Student: The target is a carrier domain-containing protein from an unclassified Streptomyces.

Target sequence: MSVSKQAFTDERAPYDEFMKELWAEVLGVEIDYDRGFLDNGGDSFRAVQIVNRVFEETGKEIDYLDVLEAQSPGALSRLLASAPSGR

Starting antibody Fv: VH: QVQLKESGPGLVAPSQSLSITCTVSGFSLSTRSVHWVRQPPGKGLEWLGIILDDGLTFYDSALMSRLSISKDNSKSQVFLKMNSLQSTDTAMYYCASLPGFGRVDDDYWGQGTLVTVSA VL: DVLMTQTPLSLPVSLGDQASISCRSSQILSYGNSNIFLEWYLQKPGQSPKLLIYKASNRASGVPDRFSGSGSGTDFTLKISGVEAEDLGVYYCFQSFRPSLTFGGGTQLEIK

The two are predicted to dock like this:
Amino acid sequence: MSVSKQAFTDERAPYDEFMKELWAEVLGVEIDYDRGFLDNGGDSFRAVQIVNRVFEETGKEIDYLDVLEAQSPGALSRLLASAPSGR
Amino acid sequence: QVQLKESGPGLVAPSQSLSITCTVSGFSLSTRSVHWVRQPPGKGLEWLGIILDDGLTFYDSALMSRLSISKDNSKSQVFLKMNSLQSTDTAMYYCASLPGFGRVDDDYWGQGTLVTVSA
Amino acid sequence: DVLMTQTPLSLPVSLGDQASISCRSSQILSYGNSNIFLEWYLQKPGQSPKLLIYKASNRASGVPDRFSGSGSGTDFTLKISGVEAEDLGVYYCFQSFRPSLTFGGGTQLEIK
């Protein structure tokens, strides 16, 4: 019982909390979690910061475009979950 | 109102280092980014780099091994340092606060300071 | 780096003419309707550059409405309806999307 609930929870959103906190830190504002990176006040340089921090914390590479086009922290979290480990 | 002013050495010998100070007034360096842009005589504008409000820096990829940008928020000063000068570094050097990052829609430029690298 | 190509390099006009300047980027600069990382600057003789247009189509404060910007993706245009003497100088496009940030090569607007 507890094993199946735990496994189910672990597969849902492994990077959601990480991504929400990261956006808040980099953008320096309270994040509307239903809006995209640019709509929360992001820009190209803050997108580069996100990419760098993601690599530092997870070893995964995402493109600046993935950050700029993200429609929510959750969307980018899901993209990160499927991203390959990079250099 | 808002002003930026560059102060540089004027004439510099080849292989030496360039140091330029940008003094700003009318805004805080903790809330706005500052770009460095140069223009060789008779030529176009060339972006050199930026220092963000939080102190993060980005540089032109071709020049980044020779460039350093720093600032002192309390003195309202931004500093450009460029090593290993050559005659092709002769240019008017500007500091500027520019839009294009989703946060601001106005621009302010210094008058520029001419730096000549004698051959 | 994002390459910015401006055409023409020189644009001779008569006062009162319409003028059109093209800027093309090697990468997409537009994301949705309002997230466009393309600016236009004018440098009048002997002066520092000054913003004309931000986000491809928004006029900066104090810029006359004879200036209009358009475009998306990789293809951008600045138009001047009814060129006046104060419009003479060099026009630069600038991409603010990806470091290294880059200017176009410039277009000199001059009286023929």
């Amino acid at each position: 019982m507890s094993v199946s609930k735990q496994a189910f929870t672990d597969e849902r959103a492994p990077y959601d909390e990480f991504m929400k906190e990261l956006w808040a830190e980099v953008l320096g504002v309270e994040i509307d979690y239903d809006r995209g990176f640019l709509d929360n006040g992001g820009d190209s340089f803050r997108a580069v910061q996100i990419v760098n921090r993601v690599f530092e914390e997870t070893g995964k590479e995402i493109d600046y475009l993935d950050v700029l086009e993200a429609q929510s922290p959750g969307a980018l979290s899901r993209l990160l979950a499927s991203a390959p480990s990079g250099r | 109102q808002v002003q930026l002013k560059e102060s540089g050495p004027g004439l510099v010998a080849p292989s030496q280092s360039l140091s330029i100070t940008c003094t700003v007034s009318g805004f805080s360096l903790s809330t706005r980014s500052v770009h460095w842009v140069r223009q060789p005589p008779g030529k176009g504008l060339e972006w050199l780099g930026i220092i963000l409000d939080d102190g993060l820096t980005f540089y032109d990829s071709a020049l980044m091994s020779r460039l350093s940008i720093s600032k002192d928020n309390s003195k309202s000063q931004v500093f450009l340092k460029m090593n290993s000068l050559q005659s092709t570094d002769t240019a008017m050097y500007y500091c500027a606060s520019l839009p294009g990052f989703g946060r601001v829609d106005d621009d302010y430029w210094g008058q520029g300071t001419l730096v000549t690298v004698s051959a | 780096d994002v390459l910015m190509t401006q055409t023409p390099l020189s644009l001779p006009v008569s006062l009162g003419d319409q003028a059109s300047i093209s800027c093309r980027s090697s990468q997409i600069l537009s994301y949705g309707n309002s997230n466009i990382f393309l600016e236009w600057y004018l440098q009048k003789p002997g002066q520092s550059p000054k913003l004309l247009i931000y986000k491809a189509s928004n006029r900066a404060s104090g810029v006359p409405d004879r200036f209009s910007g358009s475009g998306s993706g990789t293809d951008f245009t600045l138009k001047i309806s009814g060129v006046e003497a104060e419009d003479l100088g060099v026009y630069y496009c600038f991409q603010s999307f990806r470091p290294s940030l880059t200017f176009g090569g410039g277009t000199q607007l001059e009286i023929k």

All the structures and binding effects discussed here are predicted by computation, and none is measured.

The first step combines H:D53T and H:F58E, with H: and L: marking the antibody's sequentially numbered heavy and light chains, and target residues unprefixed. How does it fare?

Tutor: It ranks worse than the start, which remains the current lead. Originally H:D53 forms a salt bridge with R46, and H:F58 lies against F45 and V48. The variant cannot be placed reliably. Removing a charge pair or putting a carboxylate beside hydrophobic residues could each explain the loss.

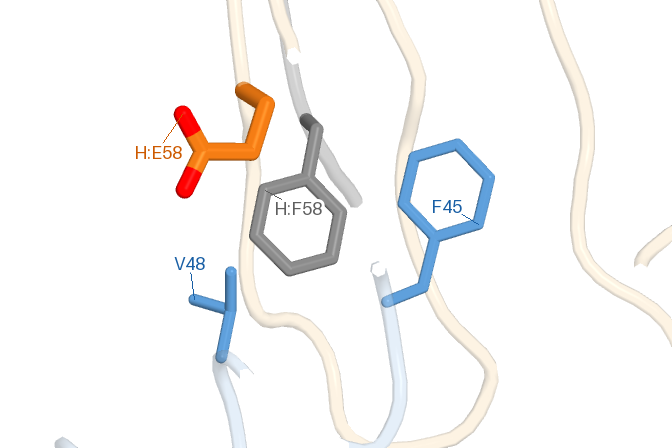
H:F58E near F45 and V48, with the old side chain gray, the new one orange and target residues blue. Dashes in these pictures mark polar contacts in a single prediction; some don't hold up in repeat predictions, and the text doesn't count them.

Student: What about H:R103E with L:F37R?

Tutor: The calculation disfavors the pair. H:R103 sits near the similarly charged R46, so reversing its charge looks attractive, but L:F37R puts a charge where an aromatic ring meets L38. With two substitutions and no dependable pose, neither can be blamed alone.

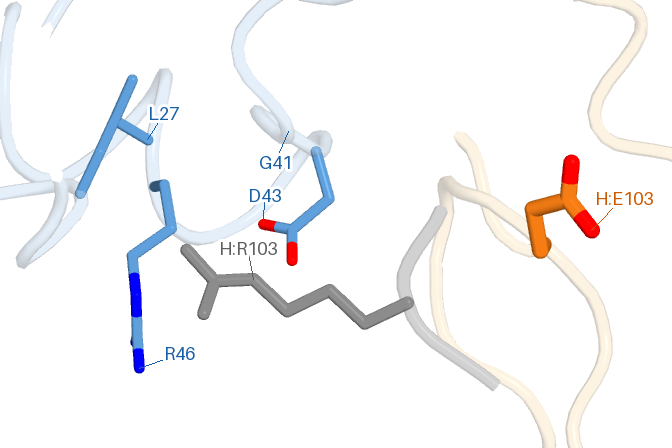
H:R103E, overlaid on the earlier design's pose, with L27, G41, D43 and R46.

Student: And L:F97Q alone?

Tutor: It scores below the current lead. L:F97, in CDR-L3, hydrogen-bonds to S44 through its backbone and rests against L65 and L68. The variant's placement is uncertain, but polar glutamine is probably a poor partner for those leucines.

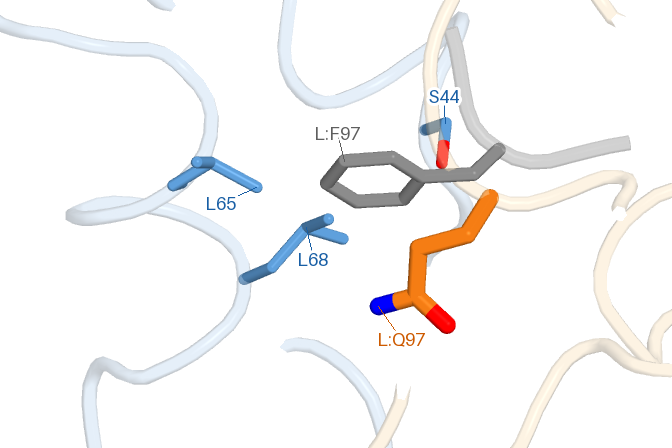
L:F97Q with S44, L65 and L68.

Student: How does H:D54N do together with L:F97L?

Tutor: This step ranks better and becomes the current lead. In CDR-H2, H:N54 trades the aspartate's salt bridge to R46 for a hydrogen bond to Q49. L:L97 keeps the backbone bond to S44 and stays hydrophobic, though it loses the ring's packing against L65 and L68. Either substitution, or both, could supply the gain.

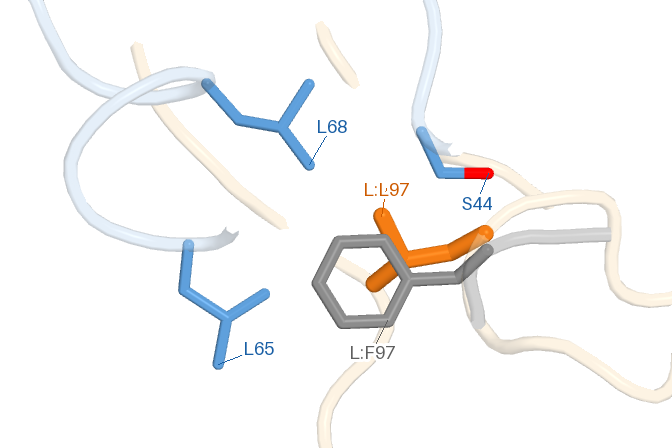
L:F97L with S44, L65 and L68.

Student: What does L:R98V do?

Tutor: It comes out about level and is not kept. L:R98 only grazes Y64 and L65, and valine just brushes Y64, while L:Y31 loses its contact with L65. Neither side chain at position L:98 seems to contribute much.

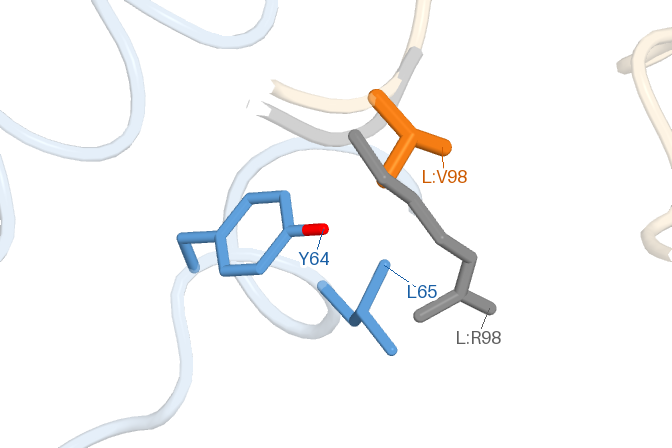
L:R98V beside Y64 and L65.

Student: Suppose L:N35I is paired with L:L97M?

Tutor: That comes out behind in the prediction. In the current lead, L:N35 touches L38 and the L:L97 backbone bonds to S44. Both replacements are hydrophobic, but without a trustworthy pose for the variant, the contacts do not explain the loss.

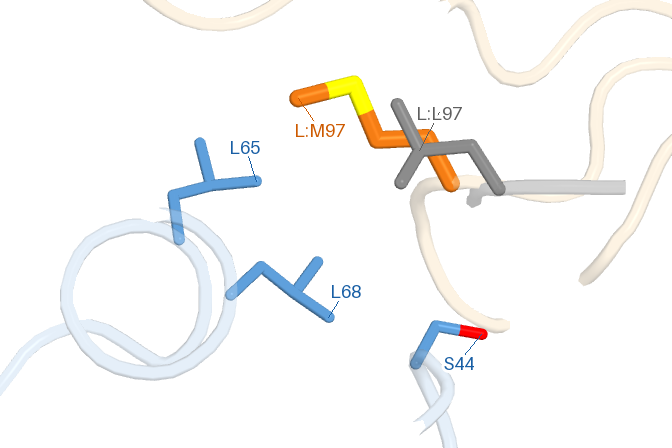
L:L97M with S44, L65 and L68.

Student: What happens with L:P99R?

Tutor: It ranks worse. The proline in CDR-L3 sits against F45, whereas arginine reaches V48 instead. Elsewhere L:L97 picks up L68, and L:Y31 lets go of L65. A compact, rigid proline probably fits beside F45 better than a long, charged chain, and may also shape the loop.

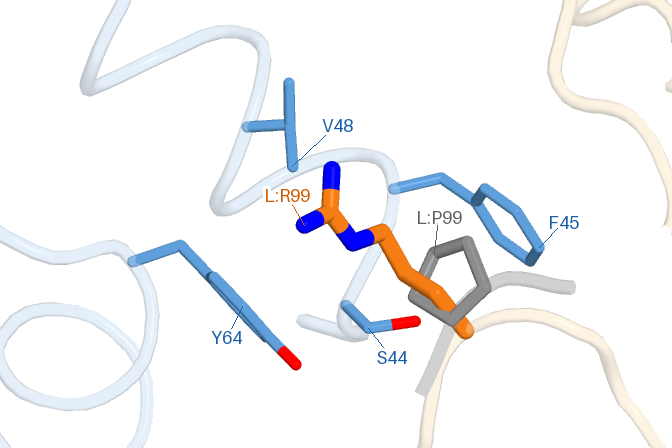
L:P99R among S44, F45, V48 and Y64.

Student: And L:Y31L, in CDR-L1?

Tutor: It scores far above the current lead and replaces it. Tyrosine contacts L65 and E69; leucine keeps both and adds L68. Meanwhile H:F101 moves from D43 to L38, and L:P99 gains Y64. The smaller, branched side chain plausibly nests better among the target's helical leucines, letting the other loops settle.

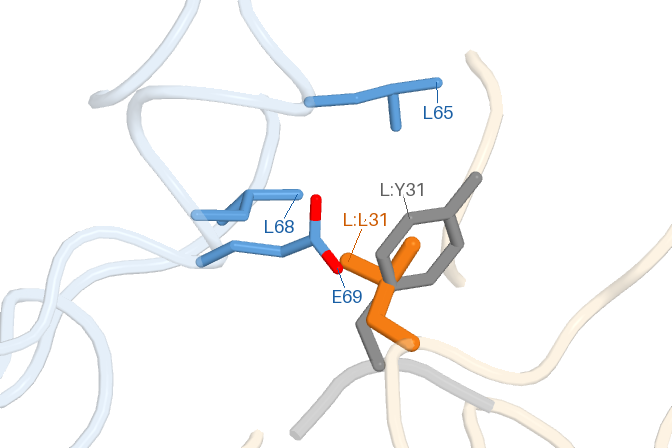
L:Y31L with L65, L68 and E69.

Student: What about its neighbor, L:G32R?

Tutor: The ranking is essentially unchanged, so glycine stays. Glycine hardly reaches E69, while arginine packs against it and adds a salt bridge and a backbone hydrogen bond. The cost of desolvating the charges and ordering a flexible side chain may cancel what those contacts offer.

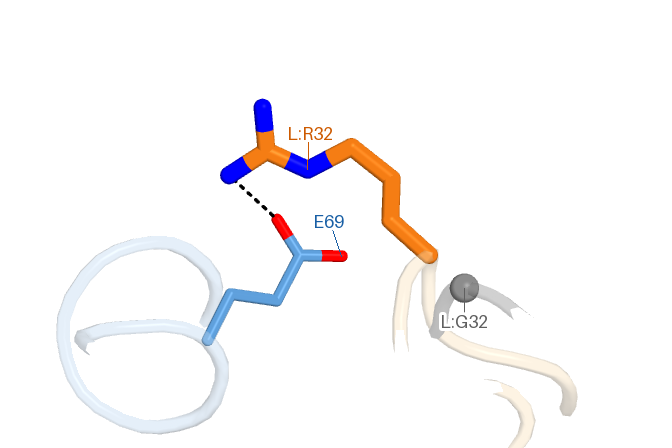
L:G32R beside E69.

Student: How does H:L56F fare?

Tutor: It is favored by the calculation and is carried forward. Leucine at this CDR-H2 position touches Q49, and phenylalanine covers V48 as well. New hydrogen bonds reach the target's backbone, from H:N54 to V26 and from H:R103 to L27 and G41, although H:F101 leaves L38. Broader hydrophobic coverage and those bonds may both help.

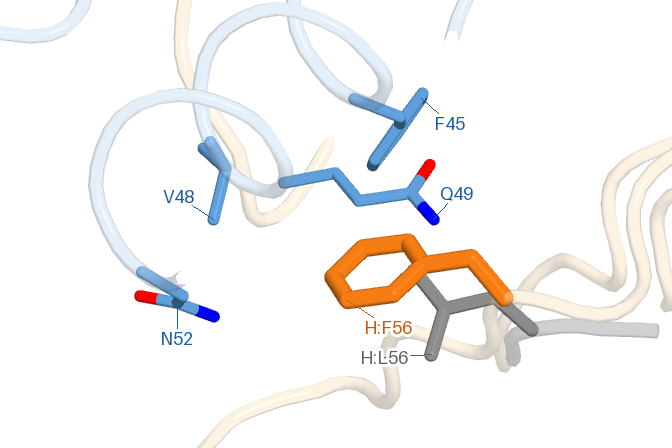
H:L56F with F45, V48, Q49 and N52.

Student: What is the effect of H:D53R?

Tutor: It ranks far worse. The aspartate's salt bridge with R46 is no longer possible, and no reliable pose emerges. The likely cause is that an attraction becomes a repulsion between arginines.

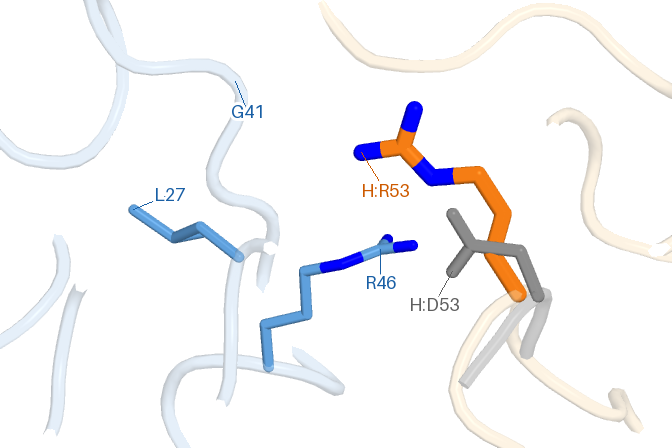
H:D53R, overlaid on the earlier design's pose, with L27, G41 and R46.

Student: And L:P99V?

Tutor: Valine scores below proline. It retains F45 but gives up the contacts proline now makes with S44 and Y64. The bond from H:N54 to V26 also goes, while H:F101 regains L38. Since a small hydrophobic residue falls short as arginine does, proline's particular shape seems to matter.

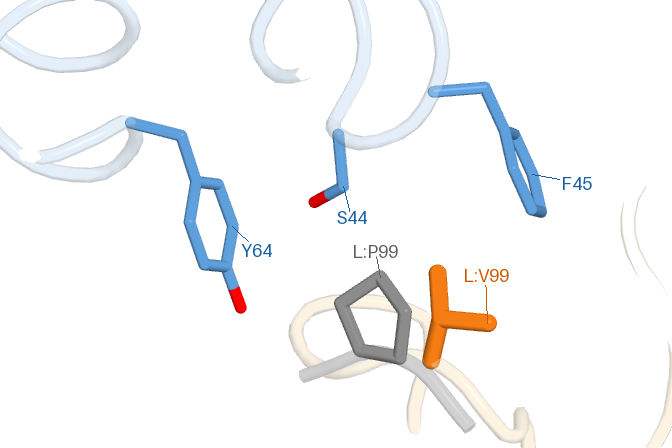
L:P99V with S44, F45 and Y64.

Student: What if H:D53R comes with L:G32S?

Tutor: The pair comes out far behind. The pose shifts, and H:R53 merely skims V26, L27, G28 and R46, with no salt bridge. L:S32 has no stable contact, where glycine grazes E69. The bonds from H:N54 and H:R103 to the target's backbone disappear. Given its effect alone, H:D53R is probably the main cause.

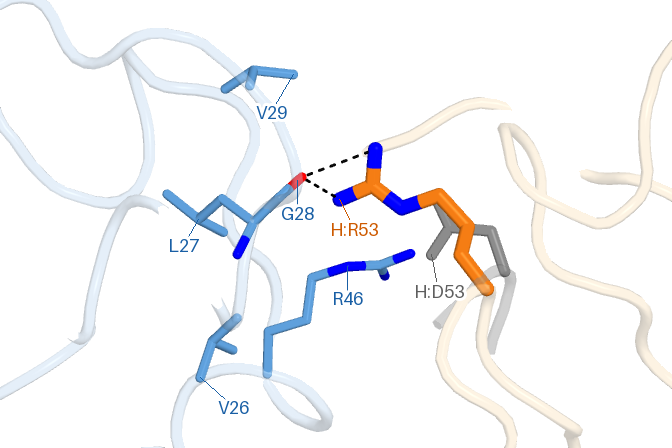
H:D53R with V26, L27, G28, V29 and R46.

Student: How about L:S96R?

Tutor: It is disfavored. Serine and arginine both make only glancing contact with S44, so the local contacts explain little. Farther away, H:F101 gains L38, but H:N54 and H:R103 lose their bonds to the target's backbone. The bulkier residue may disturb how the loops sit together.

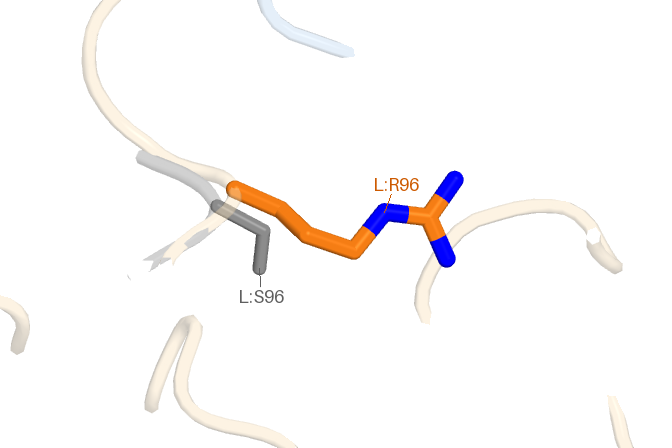
L:S96R, with no target residue close enough to be drawn.

Student: And H:F56W?

Tutor: Tryptophan ranks worse, so phenylalanine stays. The larger ring keeps Q49 but exchanges V48 for N52. Added contacts from H:F101 to L38 and from L:L31 to L65 do not compensate. Of leucine, phenylalanine and tryptophan, only phenylalanine packs against V48, which may explain its advantage.

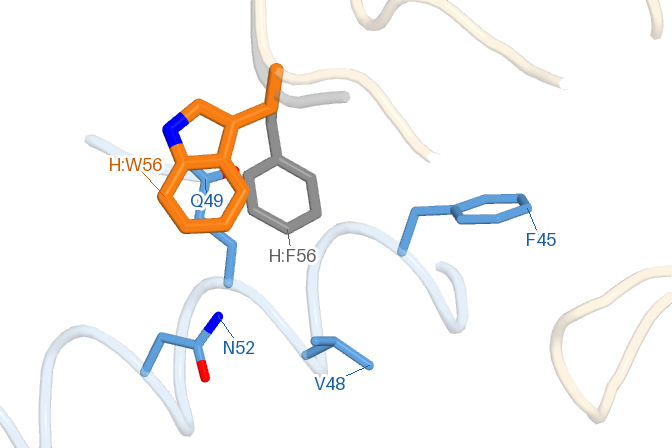
H:F56W with F45, V48, Q49 and N52.

Student: Which design is best overall?

Tutor: The one carrying H:D54N, H:L56F, L:Y31L and L:F97L. It ranks far better than the start, and its interface is predicted with confidence.

Final sequence: VH: QVQLKESGPGLVAPSQSLSITCTVSGFSLSTRSVHWVRQPPGKGLEWLGIILDNGFTFYDSALMSRLSISKDNSKSQVFLKMNSLQSTDTAMYYCASLPGFGRVDDDYWGQGTLVTVSA VL: DVLMTQTPLSLPVSLGDQASISCRSSQILSLGNSNIFLEWYLQKPGQSPKLLIYKASNRASGVPDRFSGSGSGTDFTLKISGVEAEDLGVYYCFQSLRPSLTFGGGTQLEIK

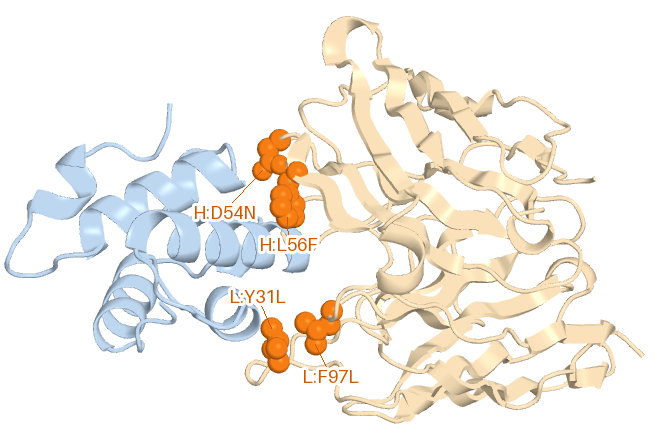
The whole final complex, with the target pale blue, the binder pale orange and side chains that differ from the start as orange spheres.

Student: So what does this target want from a binder?

Tutor: The predictions favor a hydrophobic cradle around F45, formed here by H:W47, H:I50, H:L52, H:F58, L:P99 and L:L101, with proline preferred at L:99. They favor phenylalanine at H:56 to span V48 and Q49, and especially leucine at L:31 beside L68 and E69. L:N35 and L:F37 cover L38, though neither is varied alone.

Among polar contacts, they favor aspartate at H:53 facing R46. H:N54 bonds to Q49 and the V26 backbone, H:R103 to the backbone of L27 and G41, and the L:L97 backbone to S44. The benefit of H:N54 and L:L97 is seen only as a pair.

They argue against arginine at H:53 above all, and also against arginine at L:96, arginine or valine at L:99, glutamine at L:97 and tryptophan at H:56. An extra salt bridge from L:32 to E69 brings no clear predicted gain.